A helical minibinder against an Ignelater luminosus MD-2-related protein

The binder covered a surface made of a strand with its adjoining loop, a proline-rich loop, and a stretch near the N-terminus. This surface, which mixed rings and aliphatic side chains with a few charged groups, belonged to the MD-2-related lipid-recognition domain-containing protein of Ignelater luminosus. All structures and outcomes here were computed, so each ranking came from a prediction and not from an assay.

Target sequence: MKEIILLKTIILLSSISEVLTYHQSDYRVISEWYEFIPNVKYLQNFKYINFKYNRTFHALNASAYLKINVGNNVAFSTQAYKFSSNEYRLFPLQFDANLCVCLKEDTFGLQNVYNCGNAPRCPIVKGNYSMCNWQPDYNKFPPYMPTGRYRLDLNFTYFGDMICLAKWQLEITRDIVKFPKN

Starting binder, 92 residues: DEEARRRIIRALYRLLPRAERALEMAYEAWMDYQEEERRLEERERRNGREDEEDRRRIEFIRFIMAILQIIIFALQRLIQFLQRALKALEEQ

Modelled complex:
């Protein structure tokens, strides 16, 4: 009975969640490090630099040549891991999404990739692409993630073939919230 | 009509923090069970032999965490829906 209700809720929510959009003002994110593992079948001359403006503001420069037209058919899957007891352990935050849908709807604040460089526009064609001084819009992240250090593993695929695997280390922090008296 | 819209907005503002609190509680439960599983697995490694009570507890914990994962995913989607509905109604 409870399982049937939960299944019905999941099915209903899935049918209305074709656009993955979040908002939060609960926590701040401090990016620590990006690591990328490109597939040379799809990406040539892949280069990236993590750099710090200060302890709390990190940015990414990246560039590559995309060797084939992938159109609107890039998927990515995200699996979160939370640092606990000296290791990253599975955290129950997982998404599967279409990249072009996310770029159109500004999912995770991704539209800011167009502020600098030459990021691909959908449908994505082969060519040289770059991004510079990029930091995600963290107010577009899922709400109420616990404080701590995380690693997000992002796998970008074209019809099941890996294009690039990204591993992103970050920290979620909070200020103490006080509610004022009238 | 405008009054119906305002009633729906008020209902969503009441529901959203409840869903968010439920998600926070589910995350806390997940982390508590995950830490207990870690301690039991570390004890097993130190002892070099499996304890039947510890093994049963680990299996129970894994079962509960699978249920919690389903609940967490459902709550994440509910919160997303409530936020989208509020945005749409308030922009009218």
């Amino acid at each position: 009975m409870k399982e049937i209700i939960l299944l019905k809720t999941i099915i209903l929510l899935s049918s209305i969640s074709e656009v993955l959009t979040y908002h939060q003002s609960d926590y701040r994110v401090i990016s620590e490090w990006y690591e990328f593992i490109p597939n040379v079948k799809y990406l040539q001359n892949f280069k990236y630099i993590n750099f710090k403006y200060n302890r709390t503001f990190h940015a990414l420069n990246a560039s590559a040549y995309l060797k084939i037209n992938v159109g609107n058919n890039v998927a990515f899957s995200t699996q979160a891991y939370k640092f606990s007891s000296n290791e990253y352990r599975l955290f129950p935050l997982q998404f599967d999404a279409n990249l072009c849908v996310c770029l159109k709807e500004d999912t995770f604040g991704l539209q800011n990739v167009y502020n600098c460089g030459n990021a691909p526009r959908c449908p994505i064609v082969k060519g040289n692409y770059s991004m510079c001084n990029w930091q995600p819009d963290y107010n577009k992240f899922p709400p109420y993630m616990p404080t701590g250090r995380y690693r997000l593993d992002l796998n970008f695929t074209y019809f099941g073939d890996m294009i690039c695997l990204a591993k992103w280390q970050l920290e979620i922090t909070r200020d103490i919230v006080k509610f004022p008296k009238n | 009509d405008e009054e119906a819209r305002r009633r729906i907005i008020r209902a969503l503002y009441r529901l959203l923090p409840r869903a968010e609190r439920a998600l926070e509680m589910a995350y806390e439960a997940w982390m508590d069970y995950q830490e207990e599983e870690r301690r039991l697995e570390e004890r097993e490694r130190r002892n070099g032999r499996e304890d039947e009570e510890d093994r049963r507890r680990i299996e129970f914990i894994r079962f509960i965490m699978a249920i919690l994962q389903i609940i967490i995913f459902a709550l994440q989607r509910l919160i997303q829906f409530l936020q989208r509905a509020l945005k749409a109604l308030e922009e009218q």

In the starting design, binder helix 1 lay against the target from K82 to P92 and against target Y144 and P146. Helix 2 also met target P92 and reached the V19 to H23 loop. This design was the first running best, and each mutant was made from the running best and compared with it.

1. E35A ranked far lower than the starting design. The glutamate, on binder helix 1, had formed a hydrogen bond to target S85, and with alanine there the binder could not be placed reliably. The result suggested that this polar part of the target favored an acidic group over a bare methyl.

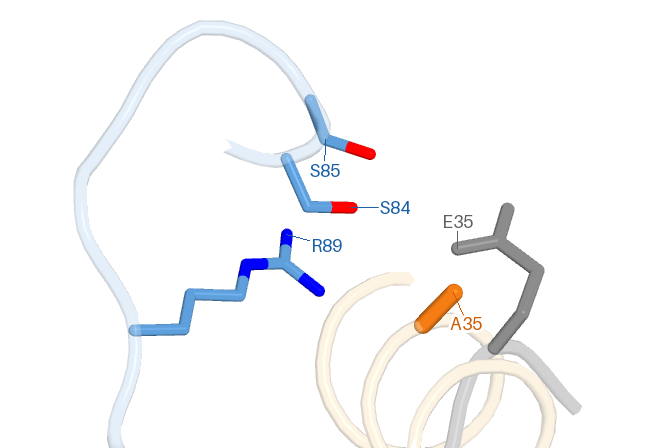
E35A beside target S84, S85 and R89, with the old side chain in gray, the new one in orange and target residues in blue. The close-ups each come from a single predicted structure, whose polar contacts are dashed; a bond that most other predictions lack is treated as absent in the text.

2. E20I+W30I+Q83H was predicted to weaken binding greatly. Binder E20 had rested against target Y144 and hydrogen-bonded to it, W30 had covered target L90 and P92, and Q83 had bonded to the backbone of target H23. No dependable complex emerged, and the loss could not be assigned to any one mutation.

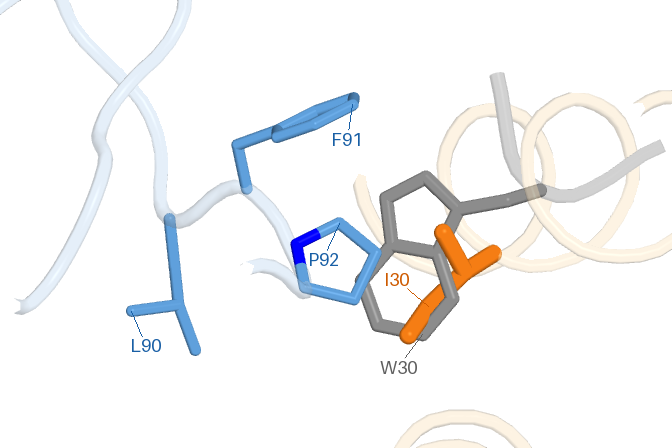
W30I with target L90, F91 and P92.

3. E20D ranked far worse, leaving the binder's position uncertain. Aspartate kept the charge but was shorter by one methylene. Reach therefore seemed to matter at binder position 20, where the longer glutamate had been able to lie along the ring of target Y144.

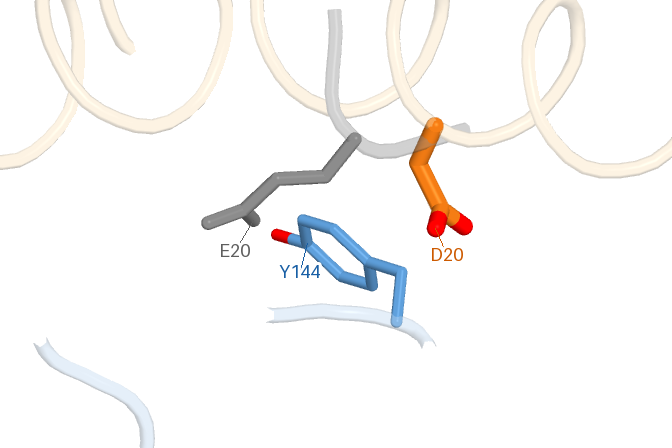
E20D next to target Y144.

4. With R38M, predicted binding was weaker. Binder R38 had leaned on target R89 despite their shared positive charge. Methionine kept the contact without the repulsion, and binder R77 gained a contact with target S17. These changes looked favorable and did not explain the drop.

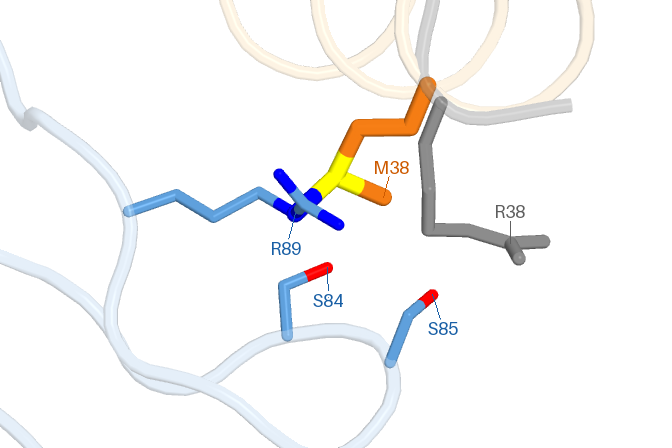
R38M near target S84, S85 and R89.

5. A4E ranked higher and became the running best. Neither residue at this position, near the start of binder helix 1, had a lasting contact with the target. Elsewhere, binder Q76 gained a hydrogen bond to the backbone of target P92, and binder F81 settled against target L13. The benefit was presumably indirect.

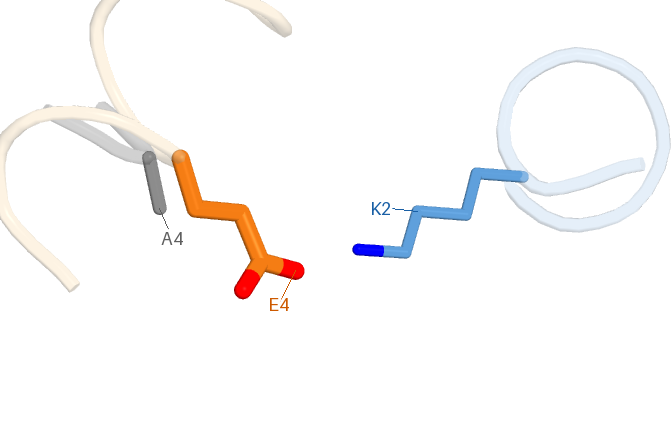
A4E and target K2, with the old binder laid onto the new pose.

6. A11G+E35K+L82W was expected to reduce affinity sharply, and it gave no trustworthy binding arrangement. Binder A11 and L82 had made no regular target contact, whereas E35 in the running best had bonded to target S85 and formed a salt bridge with target R89. Lysine plausibly repelled that arginine, though glycine or the bulky tryptophan might also have disturbed the binder's helices.

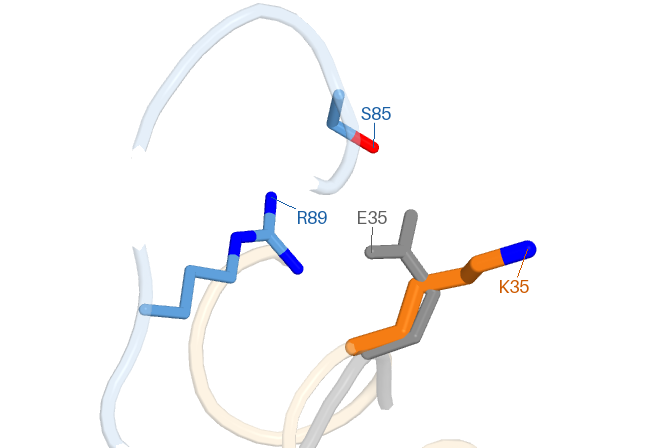
E35K with target S85 and R89.

7. A66V ranked lower than the running best. This position on binder helix 2 did not consistently touch the target with either side chain, so the contacts offered no explanation. Valine's branched side chain, generally less suited to helices than alanine's, was one possible cause.

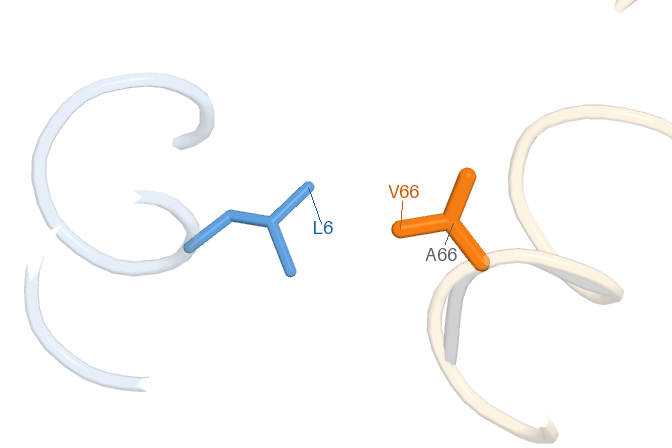
A66V and target L6, with the old binder superimposed on the new pose.

8. Predicted binding was much weaker with R84Q. The arginine, on binder helix 2, had hydrogen-bonded to target S17, and the mutant had no well-defined position on the target. Since glutamine could also form hydrogen bonds, the length or positive charge of arginine was probably what mattered.

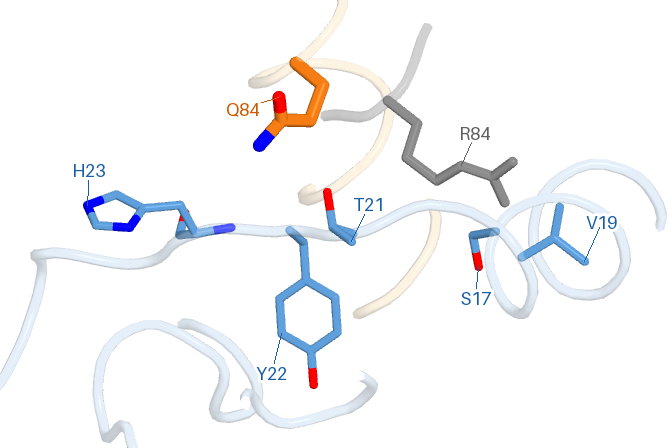
R84Q among target S17, V19, T21, Y22 and H23.

9. W30Y+Q80T+F81L ranked worse, and the binder shifted on the target. Binder Y30 still met target P92 but lost tryptophan's packing and backbone hydrogen bond at target L90. Binder T80 touched only target Y22, whereas glutamine had also lain against L20 and T21 and bonded to the backbone of V19 and T21. Binder L81 lost the contact with target L13.

New contacts formed from binder Q69, R77 and I79 to target P92, L20 and Y144, respectively, while binder Q76 and Q83 lost their bonds to the target backbone. The smaller side chains apparently reached less of the surface, but their separate costs were unknown.

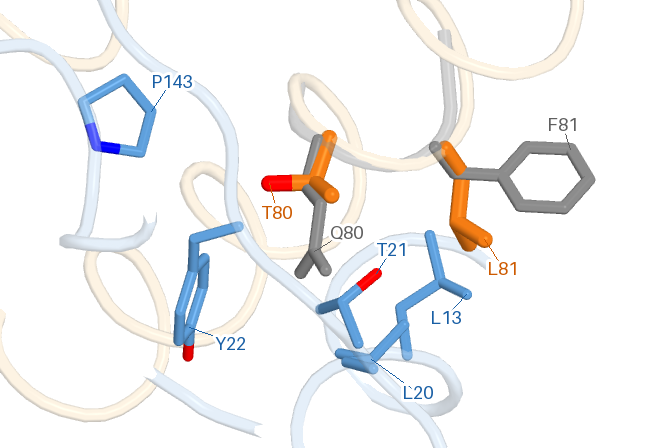
Q80T+F81L with target L13, L20, T21, Y22 and P143, the old binder laid onto the new pose.

10. E20F ranked far lower, and no reliable complex was predicted. An aromatic ring at binder position 20 might in principle have stacked on target Y144. The outcome suggested instead that a rigid, nonpolar ring fitted there less well than a long, flexible chain with a polar tip.

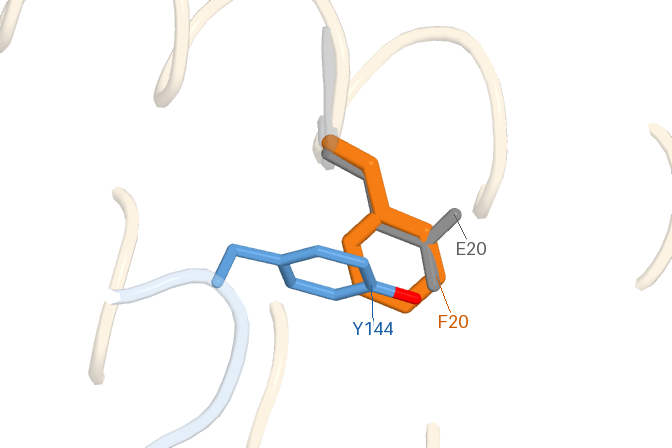
E20F and target Y144, with the mutant laid onto the earlier design's pose.

11. Q76L was predicted to strengthen binding and was carried forward with A4E. On binder helix 2, glutamine's hydrogen bond to the backbone of target P92 gave way to light leucine contacts with target Y22, L93 and P142. Binder Q69 also came against P92, while binder F81 left target L13. A hydrophobic side chain probably suited these largely nonpolar neighbors well enough to outweigh the lost bond.

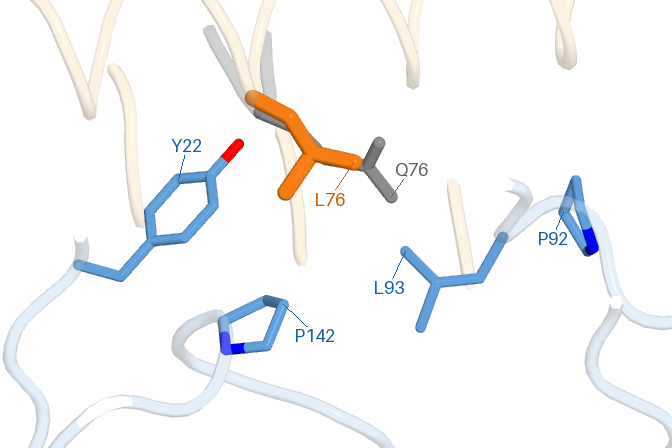
Q76L among target Y22, P92, L93 and P142.

12. L23A+W30F+A66V ranked far worse, with no clear placement of the binder. Binder L23 had grazed target P143 and Y144, and W30 had covered target L90 and P92 while bonding to the L90 backbone. Binder A66 had no regular target contact, but A66V had already ranked lower alone. Trimming the two interface side chains may have added to that cost.

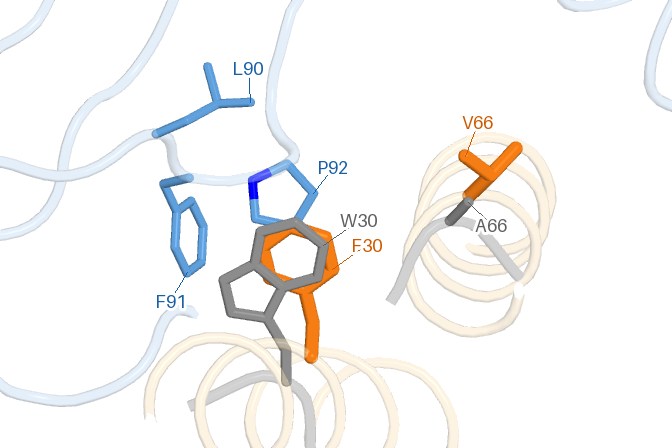
W30F+A66V, with target L90, F91 and P92 drawn.

13. E24S+E35D+R38Y was expected to enhance affinity, and all three mutations joined the running best. Serine at binder position 24 gave up most of the contact with target Y144 but removed a negative charge close to target D26. Binder D35 formed a salt bridge with target R89 in place of glutamate's bond to target S85. Binder Y38 lay against target E87 and R89, losing arginine's contacts with S85 along with its like-charge pairing with R89.

Binder L23 also closed onto target P143. Better charge matching along helix 1 was a reasonable reading, although no mutation was isolated, and removing the charge at position 38 had not been enough in R38M.

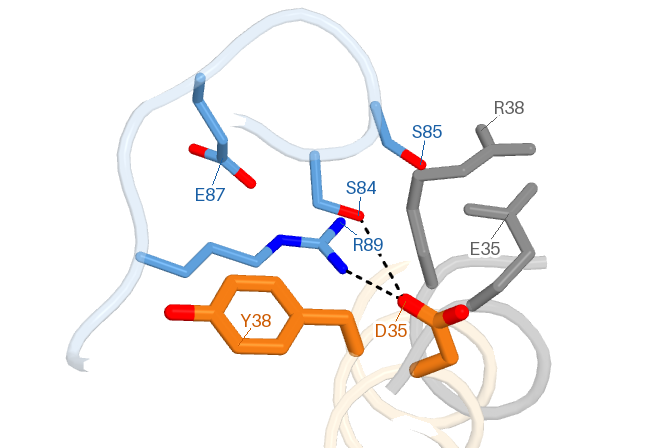
E35D+R38Y beside target S84, S85, E87 and R89.

14. E20K+R21E+W30F left the ranking about unchanged and was not kept. Binder K20 still lay against target Y144 without the hydrogen bond, which fitted the idea that a long, flexible polar chain mattered more than that bond. Binder position 21 made no lasting contact before or after, and F30 kept target P92 but lost L90. Contacts from binder L23 to target P143 and from binder Y27 to target Y144 also disappeared, so the contacts alone did not explain the level result.

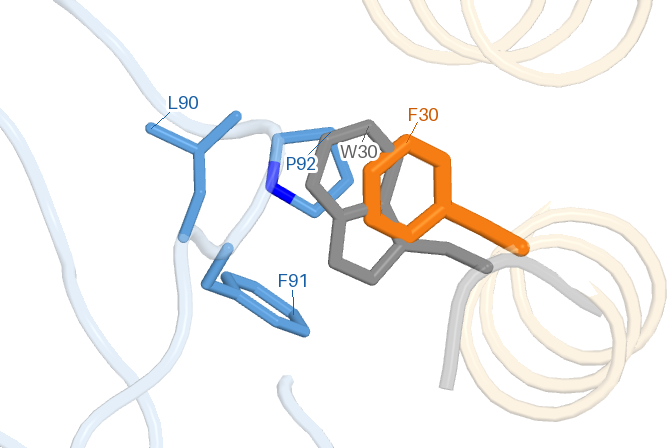
W30F with target L90, F91 and P92.

15. Q34N was predicted to weaken binding substantially. Binder Q34 had lain against target R89 and hydrogen-bonded to the backbone of target L90, whereas the shorter asparagine only brushed R89. Binder D35 lost its salt bridge to R89, and binder Y38 traded target E87 for S85. Glutamine's reach to the backbone seemed to hold this part of helix 1 in register.

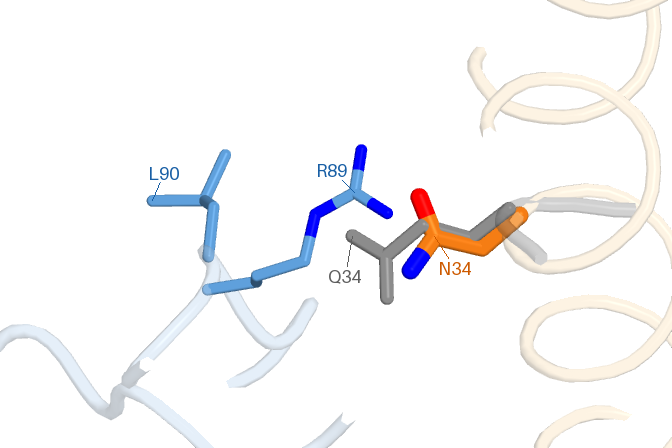
Q34N next to target R89 and L90.

16. W30F alone ranked lower. Phenylalanine stayed on target P92 but no longer reached target L90, and binder L23 lost its contact with target P143. The larger indole was probably needed to span both L90 and P92. By comparison, E20K+R21E appeared to have offset this cost in mutant 14.

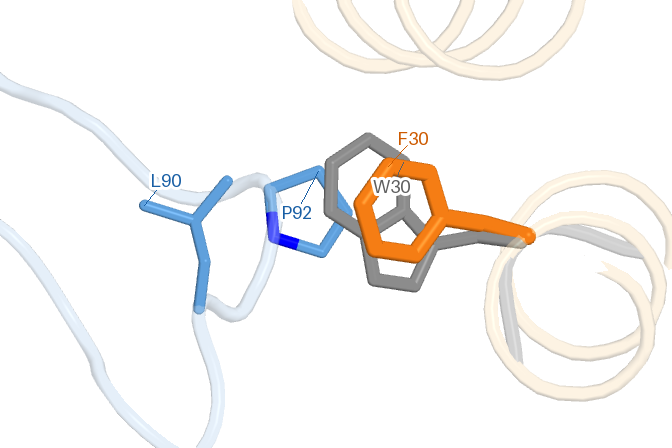
W30F with target L90 and P92, the old binder superimposed on the new pose.

17. F63I ranked about level with the running best, which stayed in place. Neither side chain at this position on binder helix 2 consistently met the target. Binder Q80 moved its backbone hydrogen bond from target V19 to L20, and binder R84 gained a contact with L20, with no evident net effect.

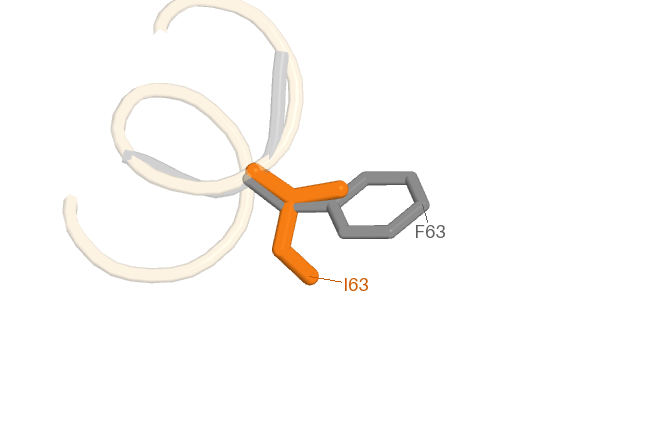
F63I with the old binder laid onto the new pose and no target residue close enough to draw.

The overall best was mutant 13, which carried A4E+E24S+E35D+R38Y+Q76L. It ranked far higher than the starting design, and its interface was predicted with confidence.

Final binder: DEEERRRIIRALYRLLPRAERALSMAYEAWMDYQDEEYRLEERERRNGREDEEDRRRIEFIRFIMAILQIIIFALLRLIQFLQRALKALEEQ

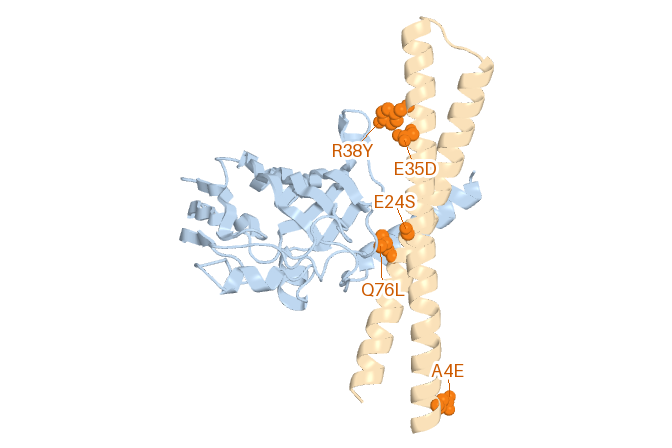
The whole final complex, with the target in pale blue, the binder in pale orange and the side chains that differ from the start as orange spheres.

The predictions favored a binder that surrounded target P92 and the nearby proline-rich loop with large, mostly nonpolar side chains. Binder Y27, W30, Q69, I72 and F73 met P92, while L23, L76 and I79 met target P143, and Y27 and M31 met target P146. Among these positions, single mutations supported tryptophan over phenylalanine at 30 and leucine over glutamine at 76.

Around that center, they favored polar side chains with enough reach: a long, flexible one at binder position 20 against target Y144, glutamine at 34 for the target L90 backbone, and arginine at 84, which joined binder R77 in forming salt bridges with target E18 in the final design. Target R89 was best matched by an acid at 35, with tyrosine at 38 supported only in combination, as was serine at 24. Binder Q80 and Q83 bonded to the backbone of the target's V19 to H23 loop, though neither was changed alone, and glutamate at 4 helped without a lasting contact. The changes to avoid, by these predictions, were shortening the side chains at binder positions 20, 30, 34 or 84, removing the acid at 35, and placing phenylalanine at 20, methionine at 38 or valine at 66.